The target was an IS200-like transposase domain-containing protein from Bacillaceae.

Target sequence: MAYEKRNWELGRHYHIFNRKSRRDTLFYKDDDFIFFLNILHATSLKYPFKISAYCLMKNHYHLQIFSNHLPLSPIMEQINKLYARYFNHKYNHSGPLFEDRFKSIPVKDNHGMITLSRYIHYNPVHQKNNRYRTPEVYKWSSYTFYLPSTPANEIPTFLDTTPILNQFQGNEYEKKARYIDWCKY

Starting binder sequence: MDDFFFSQPNLTPEEKEDYKKLAKLFIEVLESPDMEEKYREVKEKGFPEVSEEVFERFLKYLERILKNR

In silico complex, binder last:
Amino acid sequence: MAYEKRNWELGRHYHIFNRKSRRDTLFYKDDDFIFFLNILHATSLKYPFKISAYCLMKNHYHLQIFSNHLPLSPIMEQINKLYARYFNHKYNHSGPLFEDRFKSIPVKDNHGMITLSRYIHYNPVHQKNNRYRTPEVYKWSSYTFYLPSTPANEIPTFLDTTPILNQFQGNEYEKKARYIDWCKY
Amino acid sequence: MDDFFFSQPNLTPEEKEDYKKLAKLFIEVLESPDMEEKYREVKEKGFPEVSEEVFERFLKYLERILKNR
Repeated sequence: MAYEKRNWELGRHYHIFNRKSRRDTLFYKDDDFIFFLNILHATSLKYPFKISAYCLMKNHYHLQIFSNHLPLSPIMEQINKLYARYFNHKYNHSGPLFEDRFKSIPVKDNHGMITLSRYIHYNPVHQKNNRYRTPEVYKWSSYTFYLPSTPANEIPTFLDTTPILNQFQGNEYEKKARYIDWCKY
Repeated sequence: MDDFFFSQPNLTPEEKEDYKKLAKLFIEVLESPDMEEKYREVKEKGFPEVSEEVFERFLKYLERILKNR
């Protein structure tokens, strides 16, 4: 029997997050972060989901994610399973990587969409230890793809900036600039 | 970077299709009971469904991530 069945609303965005038990390290090396992002890429090519924001921290991760076609539980279960298999193999780890089931919170409205994305992107700035000065210096989040300097054709295929950026006026450059400026307040 | 395999910019439609096929193979390797044995199988057998250049980049990435260190 699978874990608790969730009521997923197709097309609704969710805040999904998970952590390693006892706040132990989930990502030790750059390769571990890259591997997780590649799992997101590969899984998105099999299942049509999109992510609007993400942040991978050393002991946890956050996703702002939606799917129009499938409940998010099997998608997230595959992502977590594949990462756990990689981690257990690489670090000779036994037992479950994630102690708890991932957490999910539906995003209520458009204001919730942009405020959640700011929370996710600013996680490295607001963490208790080893704080980053600004979010753009942290390479394991989606924030860089919201910078006006980042060309649209360099955005990962699983990432969809449109639900966030369409809350701001102007052309794409102006929307990005307004989002970045808004995030500071 | 070269190491972020699935985030290649400016892919042609043919290259996008190649990465789709490789994404399925990637998941198949990771789900195998013995990932290193599956990698060796894939390397020996080849994967003619995609270009040789794309497959060689894929193999290089798999070798790196399956290294037990």

All structures and binding effects here were predicted by a model, and experiments might show something different.

Trial 1 made L30A and E31T in the binder's first helix, and the design ranked far lower. Leu30 had rested against the target's Phe35 and Leu82 and hydrogen-bonded through the backbone to Arg85, whereas Ala30 only grazed them. Thr31 picked up contact with Leu82 and a backbone bond to Arg85, but the binder's Ile27 lost Leu82. Shrinking the leucine probably left a hydrophobic patch poorly covered, although the two substitutions were not separated.

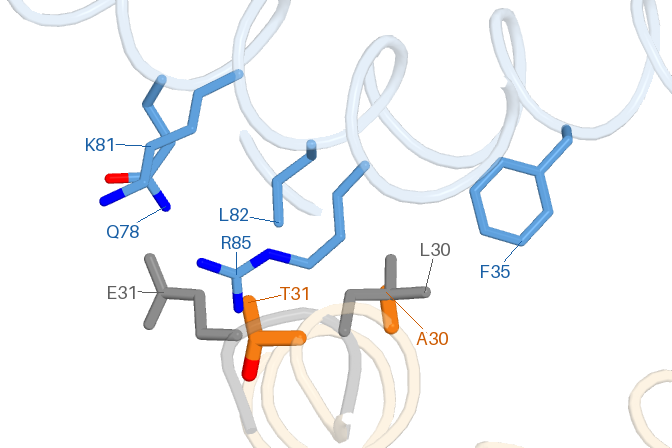
L30A and E31T near the target's Phe35, Leu82 and Arg85, with old side chains in gray, new ones in orange and target residues in blue. In every panel, a dashed line is a polar contact in that particular model; the text follows the consensus of the predictions, so the two can differ.

Trial 2 combined E36M in the second helix with I65K in the third. The design ranked about level with the start, which remained the running best. Met36 gave up the glutamate's hydrogen bond to the target's His89. Lys65 kept the isoleucine's contact with the target's Phe35 and added a salt bridge to Asp31, but the binder's Arg64 lost its own bridge to that aspartate. One charge pair seemed simply to have replaced another.

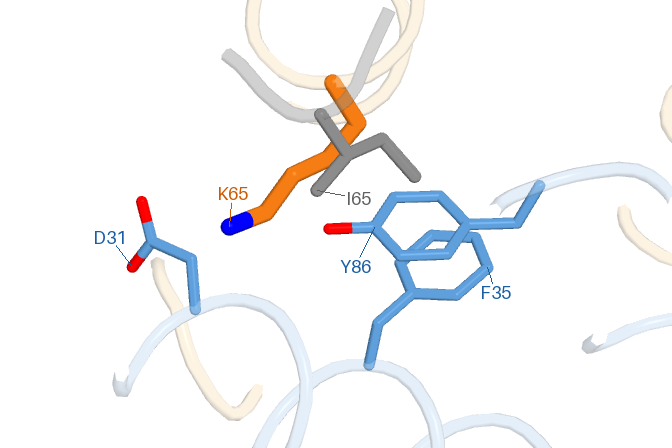
I65K with the target's Asp31, Phe35 and Tyr86.

Trial 3 introduced D2E and F6R in the N-terminal loop. The pair came out ahead in the prediction and became the running best. Asp2 had made no lasting contact, while Glu2 formed a backbone hydrogen bond to the target's Asn38. Phe6 had lain across the target's Asn38, His41 and Ala42, and Arg6 touched only His41. Meanwhile the binder's Met1 settled against the target's Asp31 and Ile34, with a backbone bond to Asp31. The benefit may have come from the loop finding a better seat.

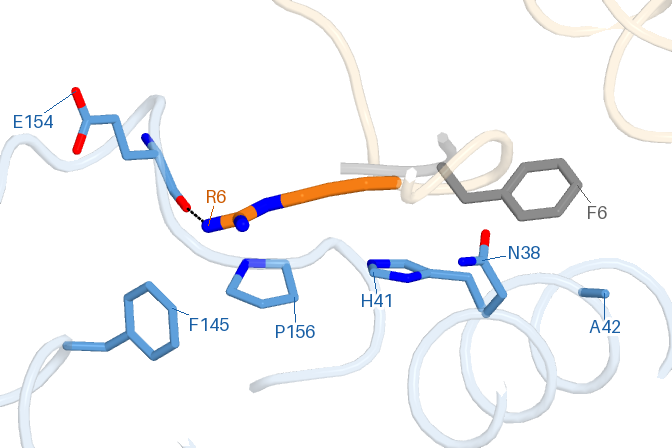
F6R with the target's Asn38, His41, Ala42 and Glu154.

Trial 4 reversed one of those substitutions with R6F, and the predicted effect was negative. Phe6 recovered its broad contact with the target's Asn38, His41 and Ala42, but the binder's Met1 lost its hold on Asp31 and Phe35. Because Glu2 stayed, this comparison credited arginine itself. The extra local contact of the aromatic ring apparently came at a cost to the rest of the loop.

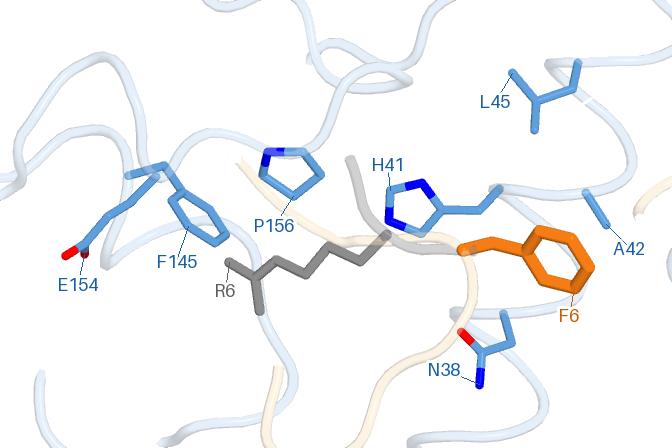
R6F with the target's Asn38, His41, Ala42 and Leu45.

In trial 5, M35I in the second helix brought a large predicted loss. Both side chains touched the target's His89, and the only contact lost was between that histidine and the binder's Leu66. Isoleucine is shorter and branches close to the backbone, so it may have fitted less well than flexible methionine, but the contacts did not account for so large a drop.

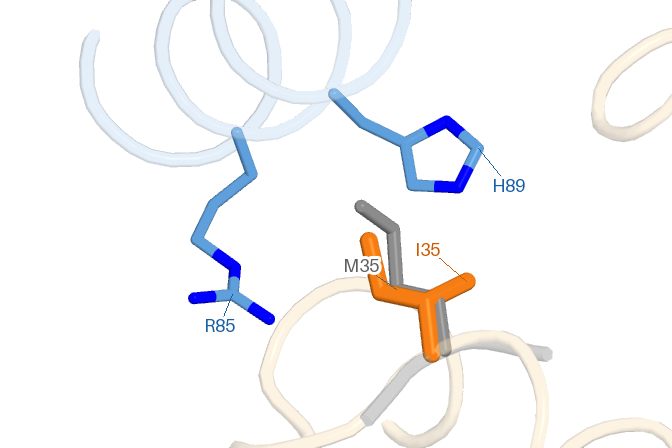
M35I beside the target's Arg85 and His89.

Trial 6 paired M1A with I65R, and the design was predicted to bind much more weakly. Ala1 kept contact with the target's Ile34 but lost methionine's contacts with Asp31 and Phe35, including the backbone bond. Arg65 gained a salt bridge to the target's Asp31 while giving up Tyr86. Since lysine at position 65 had been tolerated in another pair, the shortened first residue was the likelier cause, though this was not isolated.

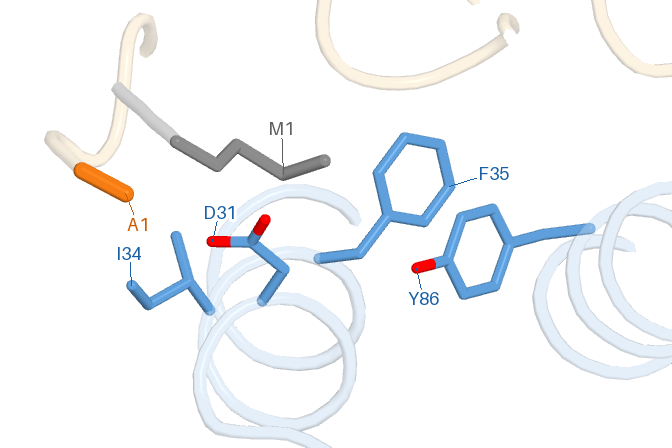
M1A with the target's Asp31, Ile34, Phe35 and Tyr86.

Trial 7, with F4D in the loop and I65F in the third helix, came out far behind in the prediction. Phe4 had made a backbone hydrogen bond to the target's Asn38, whereas Asp4 made no persistent contact, and the binder's Met1 came away from Asp31 and Phe35. Phe65 touched the same target residues as isoleucine, Phe35 and Tyr86. A further negative charge in an already acidic loop may have unsettled it, though the bulkier ring at 65 could also have contributed.

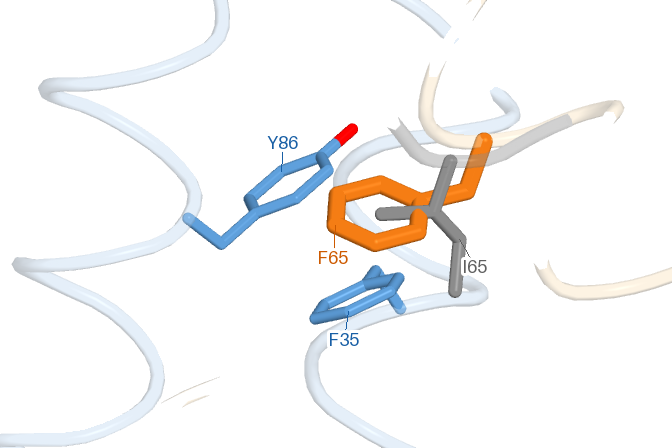
I65F against the target's Phe35 and Tyr86.

Trial 8 tested M1F alone, and it ranked lower. The ring still lay against the target's Asp31 and Ile34, but methionine's contact with Phe35 and its backbone bond to Asp31 were gone. Hydrophobic bulk was seemingly not enough here, and a slender, flexible side chain may have let the terminus sit closer.

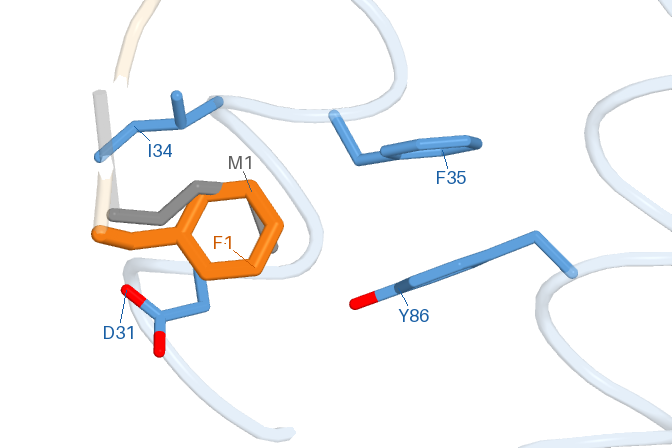
M1F with the target's Asp31, Ile34, Phe35 and Tyr86.

Trial 9 made F5M in the loop and E31M in the first helix, for a predicted loss. Phe5 had covered the target's His41 and Ala42 and bonded through the backbone to Asn38. Met5 lay elsewhere, against Leu37, Pro156 and Phe158, and the binder's Met1 lost Asp31 and Ile34. At position 31, methionine traded glutamate's hydrogen bond to the target's Gln78 and salt bridge to Lys81 for nonpolar contact with Lys81, Leu82 and Arg85. Either the displaced loop or the lost polar bonds could have been responsible.

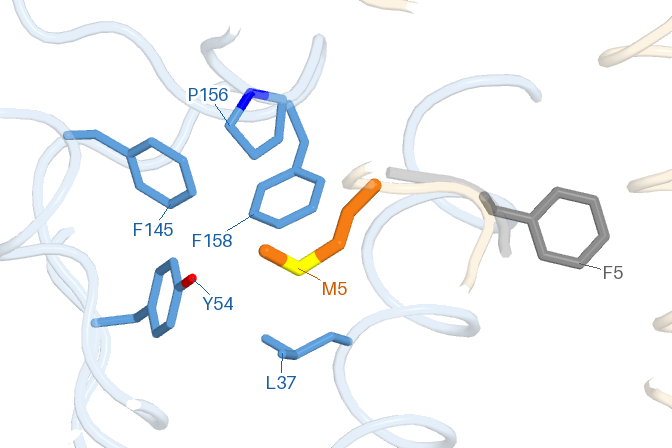
F5M with the target's Leu37, Pro156 and Phe158, the old binder overlaid on the new pose.

With S7D in the loop and A23E in the first helix, trial 10 ranked far lower. Ser7 had touched the target's Thr157, and Ala23 had fitted against Ala42 and Leu45. The new complex could not be placed reliably, so its contacts were unknown. Forcing a larger, charged side chain into the snug nonpolar site at 23 was a plausible cause, but Asp7 could not be ruled out.

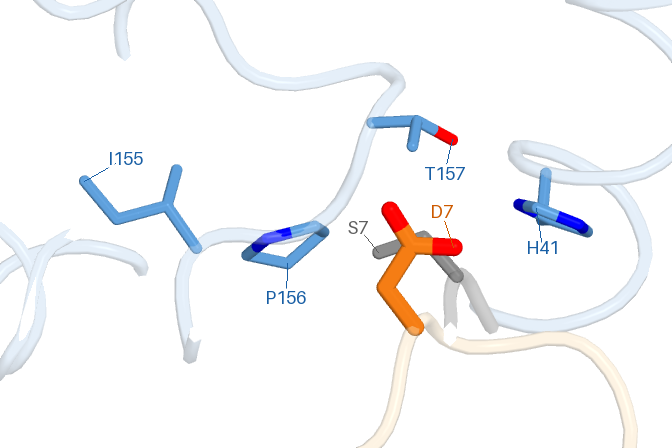
S7D near the target's His41, Pro156 and Thr157.

Trial 11 combined M1V with Y19R in the first helix, and the predicted effect was strongly negative. Like Phe1, Val1 kept the target's Asp31 and Ile34 but lacked the Phe35 contact and the backbone bond. Both tyrosine and arginine at 19 merely brushed the target's Leu45, while the binder's Glu31 lost its salt bridge to Lys81. The result fitted a preference for methionine at position 1, though Arg19 might also have disturbed the binder's own fold.

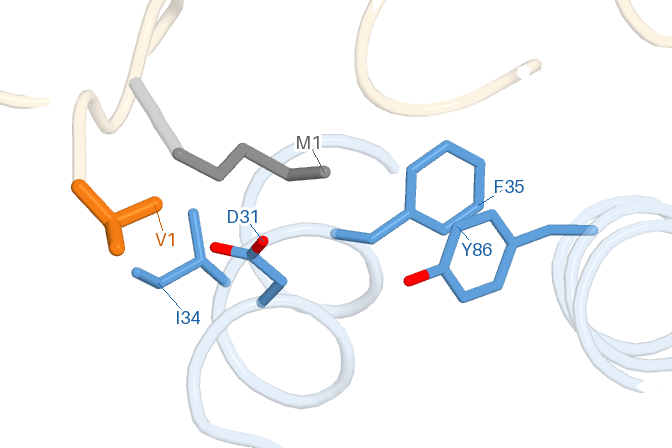
M1V with the target's Asp31, Ile34, Phe35 and Tyr86.

Trial 12 placed D3K and R6W in the loop and came out behind in the prediction. Lys3 left the aspartate's partners on the target, Asn38 and His41, for Ile34, Trp140 and the backbone of Lys139. Trp6 spread over the target's Asn38, His41, Ala42 and Leu45, while the binder's Phe5 lost His41 and Ala42 and Phe4 lost its backbone bond to Asn38. As in trial 4, an aromatic residue at 6 seemed to gain contacts at its neighbours' expense.

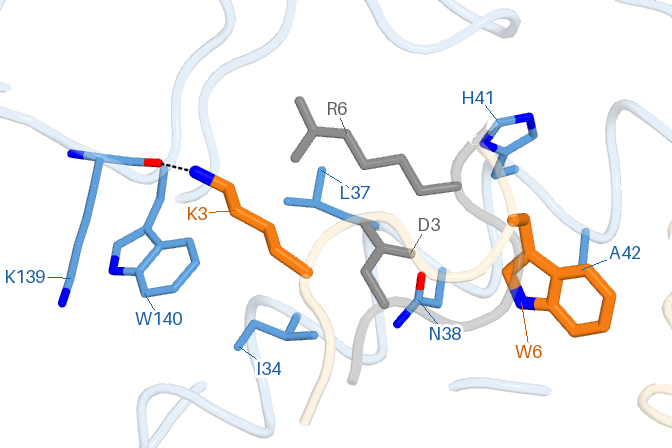
R6W and D3K with the target's Ile34, Asn38, His41, Lys139 and Trp140.

Trial 13 changed only D3N. The design was predicted to bind more tightly and became the running best. Asn3 stayed against the target's Asn38 but dropped the hydrogen bond to His41, and the binder's Met1 lost Ile34, so the contacts did not explain the gain. Removing a negative charge while keeping the side chain's size may have eased repulsion within the loop or with the target's Asp31.

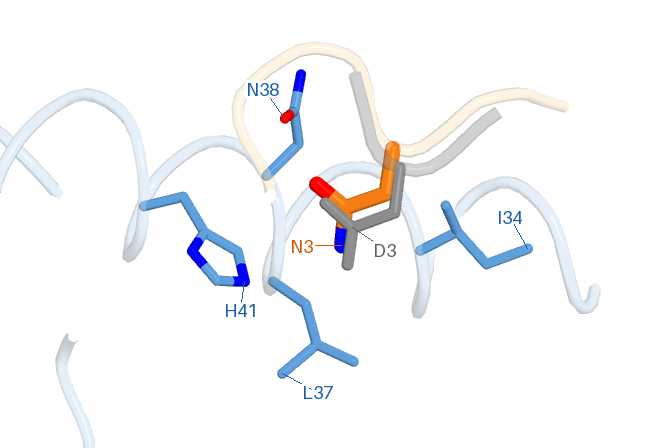
D3N with the target's Ile34, Leu37, Asn38 and His41.

Trial 14, F5L with R6E, gave a large predicted loss. Leu5 kept the target's Asn38 and His41 but lost Ala42. Arg6 had by now formed a hydrogen bond to the backbone of the target's Glu154. Glu6 instead bonded to His41 and the backbone of Thr157 and touched Pro156 and Phe158, while the binder's Met1 detached from Asp31. The loop had apparently shifted to a less favorable position, through either substitution or both.

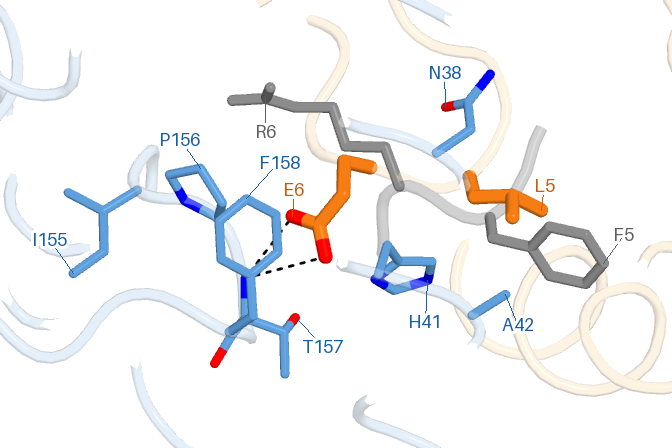
R6E and F5L with the target's Asn38, His41, Ala42, Pro156, Thr157 and Phe158.

Trial 15 altered both ends of the binder with R6L and R69E, and it ranked far lower. Leu6 made nonpolar contacts with the target's Leu37, His41, Pro156 and Phe158 but lost the bond to Glu154. Arg69 had leaned on the target's His89 and hydrogen-bonded to its backbone and to Asn92, whereas Glu69 only skimmed Asp31. Neither new side chain can donate hydrogen bonds as arginine does, which may explain the drop, though their shares were unknown.

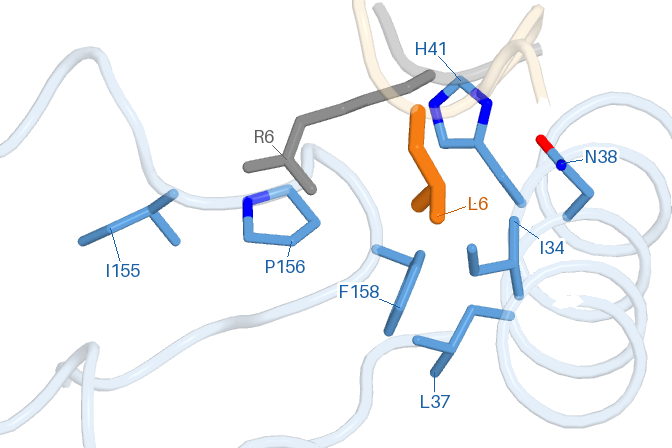
R6L with the target's Leu37, His41, Pro156 and Phe158.

Trial 16 applied M35I to the running best, now carrying Asn3, and the design again came out far behind in the prediction. Met35 had reached the target's Arg85 and His89, while Ile35 reached only His89. The binder's Arg69 lost its bond to the His89 backbone, and Met1 its bond to Asp31. In both trials of this substitution a C-terminal residue lost an interaction with His89, suggesting that methionine helped organize that part of the interface.

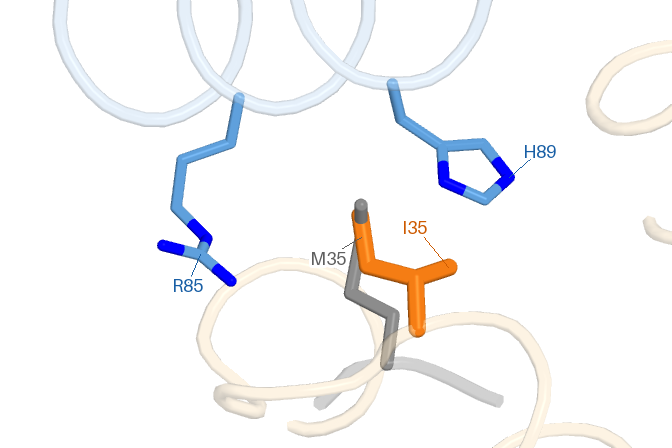
M35I next to the target's Arg85 and His89.

Trial 17 made S32A in the loop after the first helix. The predicted effect was neutral, and the running best stayed as it was. Alanine preserved the hydrogen bond to the target's Arg85, which ran through the backbone and so did not need the serine hydroxyl.

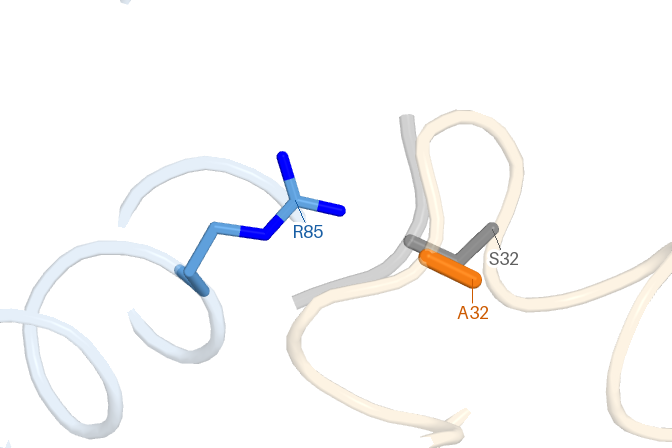
S32A beside the target's Arg85.

Trial 18 combined S7L in the loop with K24D in the first helix, a predicted gain that became the running best. Leu7 gave up serine's contact with the target's Thr157 and only grazed Leu45. Lys24 had made no stable contact, whereas Asp24 formed a salt bridge with the target's Lys46. Turning a like charge into an opposite one was the likelier source of the gain, although neither substitution was tested alone.

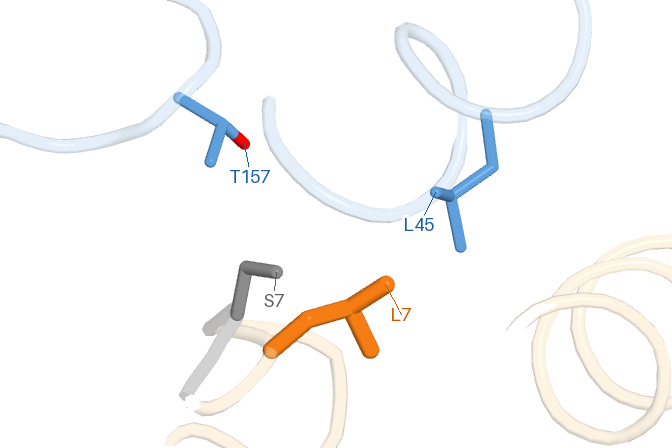
S7L with the target's Leu45 and Thr157.

That design was the overall best. It carried D2E, D3N, F6R, S7L and K24D, ranked far higher than the start, and had a confidently predicted interface.

Final binder sequence: MENFFRLQPNLTPEEKEDYKKLADLFIEVLESPDMEEKYREVKEKGFPEVSEEVFERFLKYLERILKNR

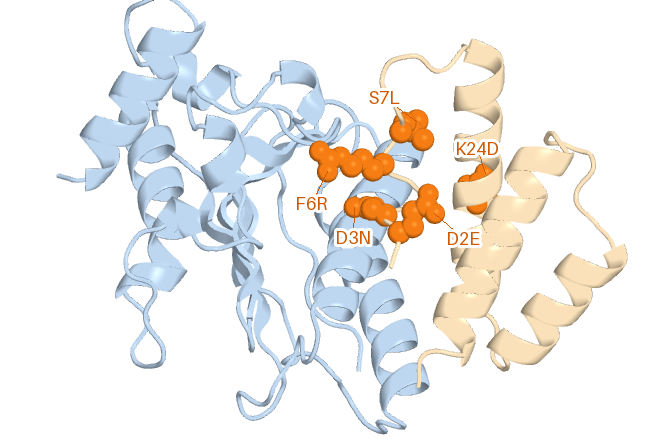
The final complex, with the target in pale blue, the binder in pale orange and side chains that differ from the start as orange spheres.

The predictions favored a binder whose first helix covered the target's nonpolar surface: small Ala23 against Ala42 and Leu45, and larger hydrophobic Phe26, Ile27 and Leu30 over Phe35, Ala42 and Leu82. Acidic residues at binder positions 24 and 31 complemented the target's Lys46 and Lys81. Near the target's Arg85 and His89, flexible methionine was strongly preferred to isoleucine at binder position 35, and Arg69 supplied hydrogen bonds, while position 32 accepted serine or alanine. In the N-terminal loop, the favored arrangement had Met1 at the target's Asp31, neutral Asn3 at Asn38, Phe5 across His41 and Ala42, and Arg6 reaching the Glu154 backbone.

The best-supported things to avoid were isoleucine at binder position 35 and phenylalanine at 1 or 6. Paired substitutions also cautioned against shrinking Met1 or Leu30, putting a charge at 4 or 23, and reversing the charge at 69. Added contacts at a single position often accompanied a lower rank, so the predictions favored side chains that left their neighbours' interactions in place.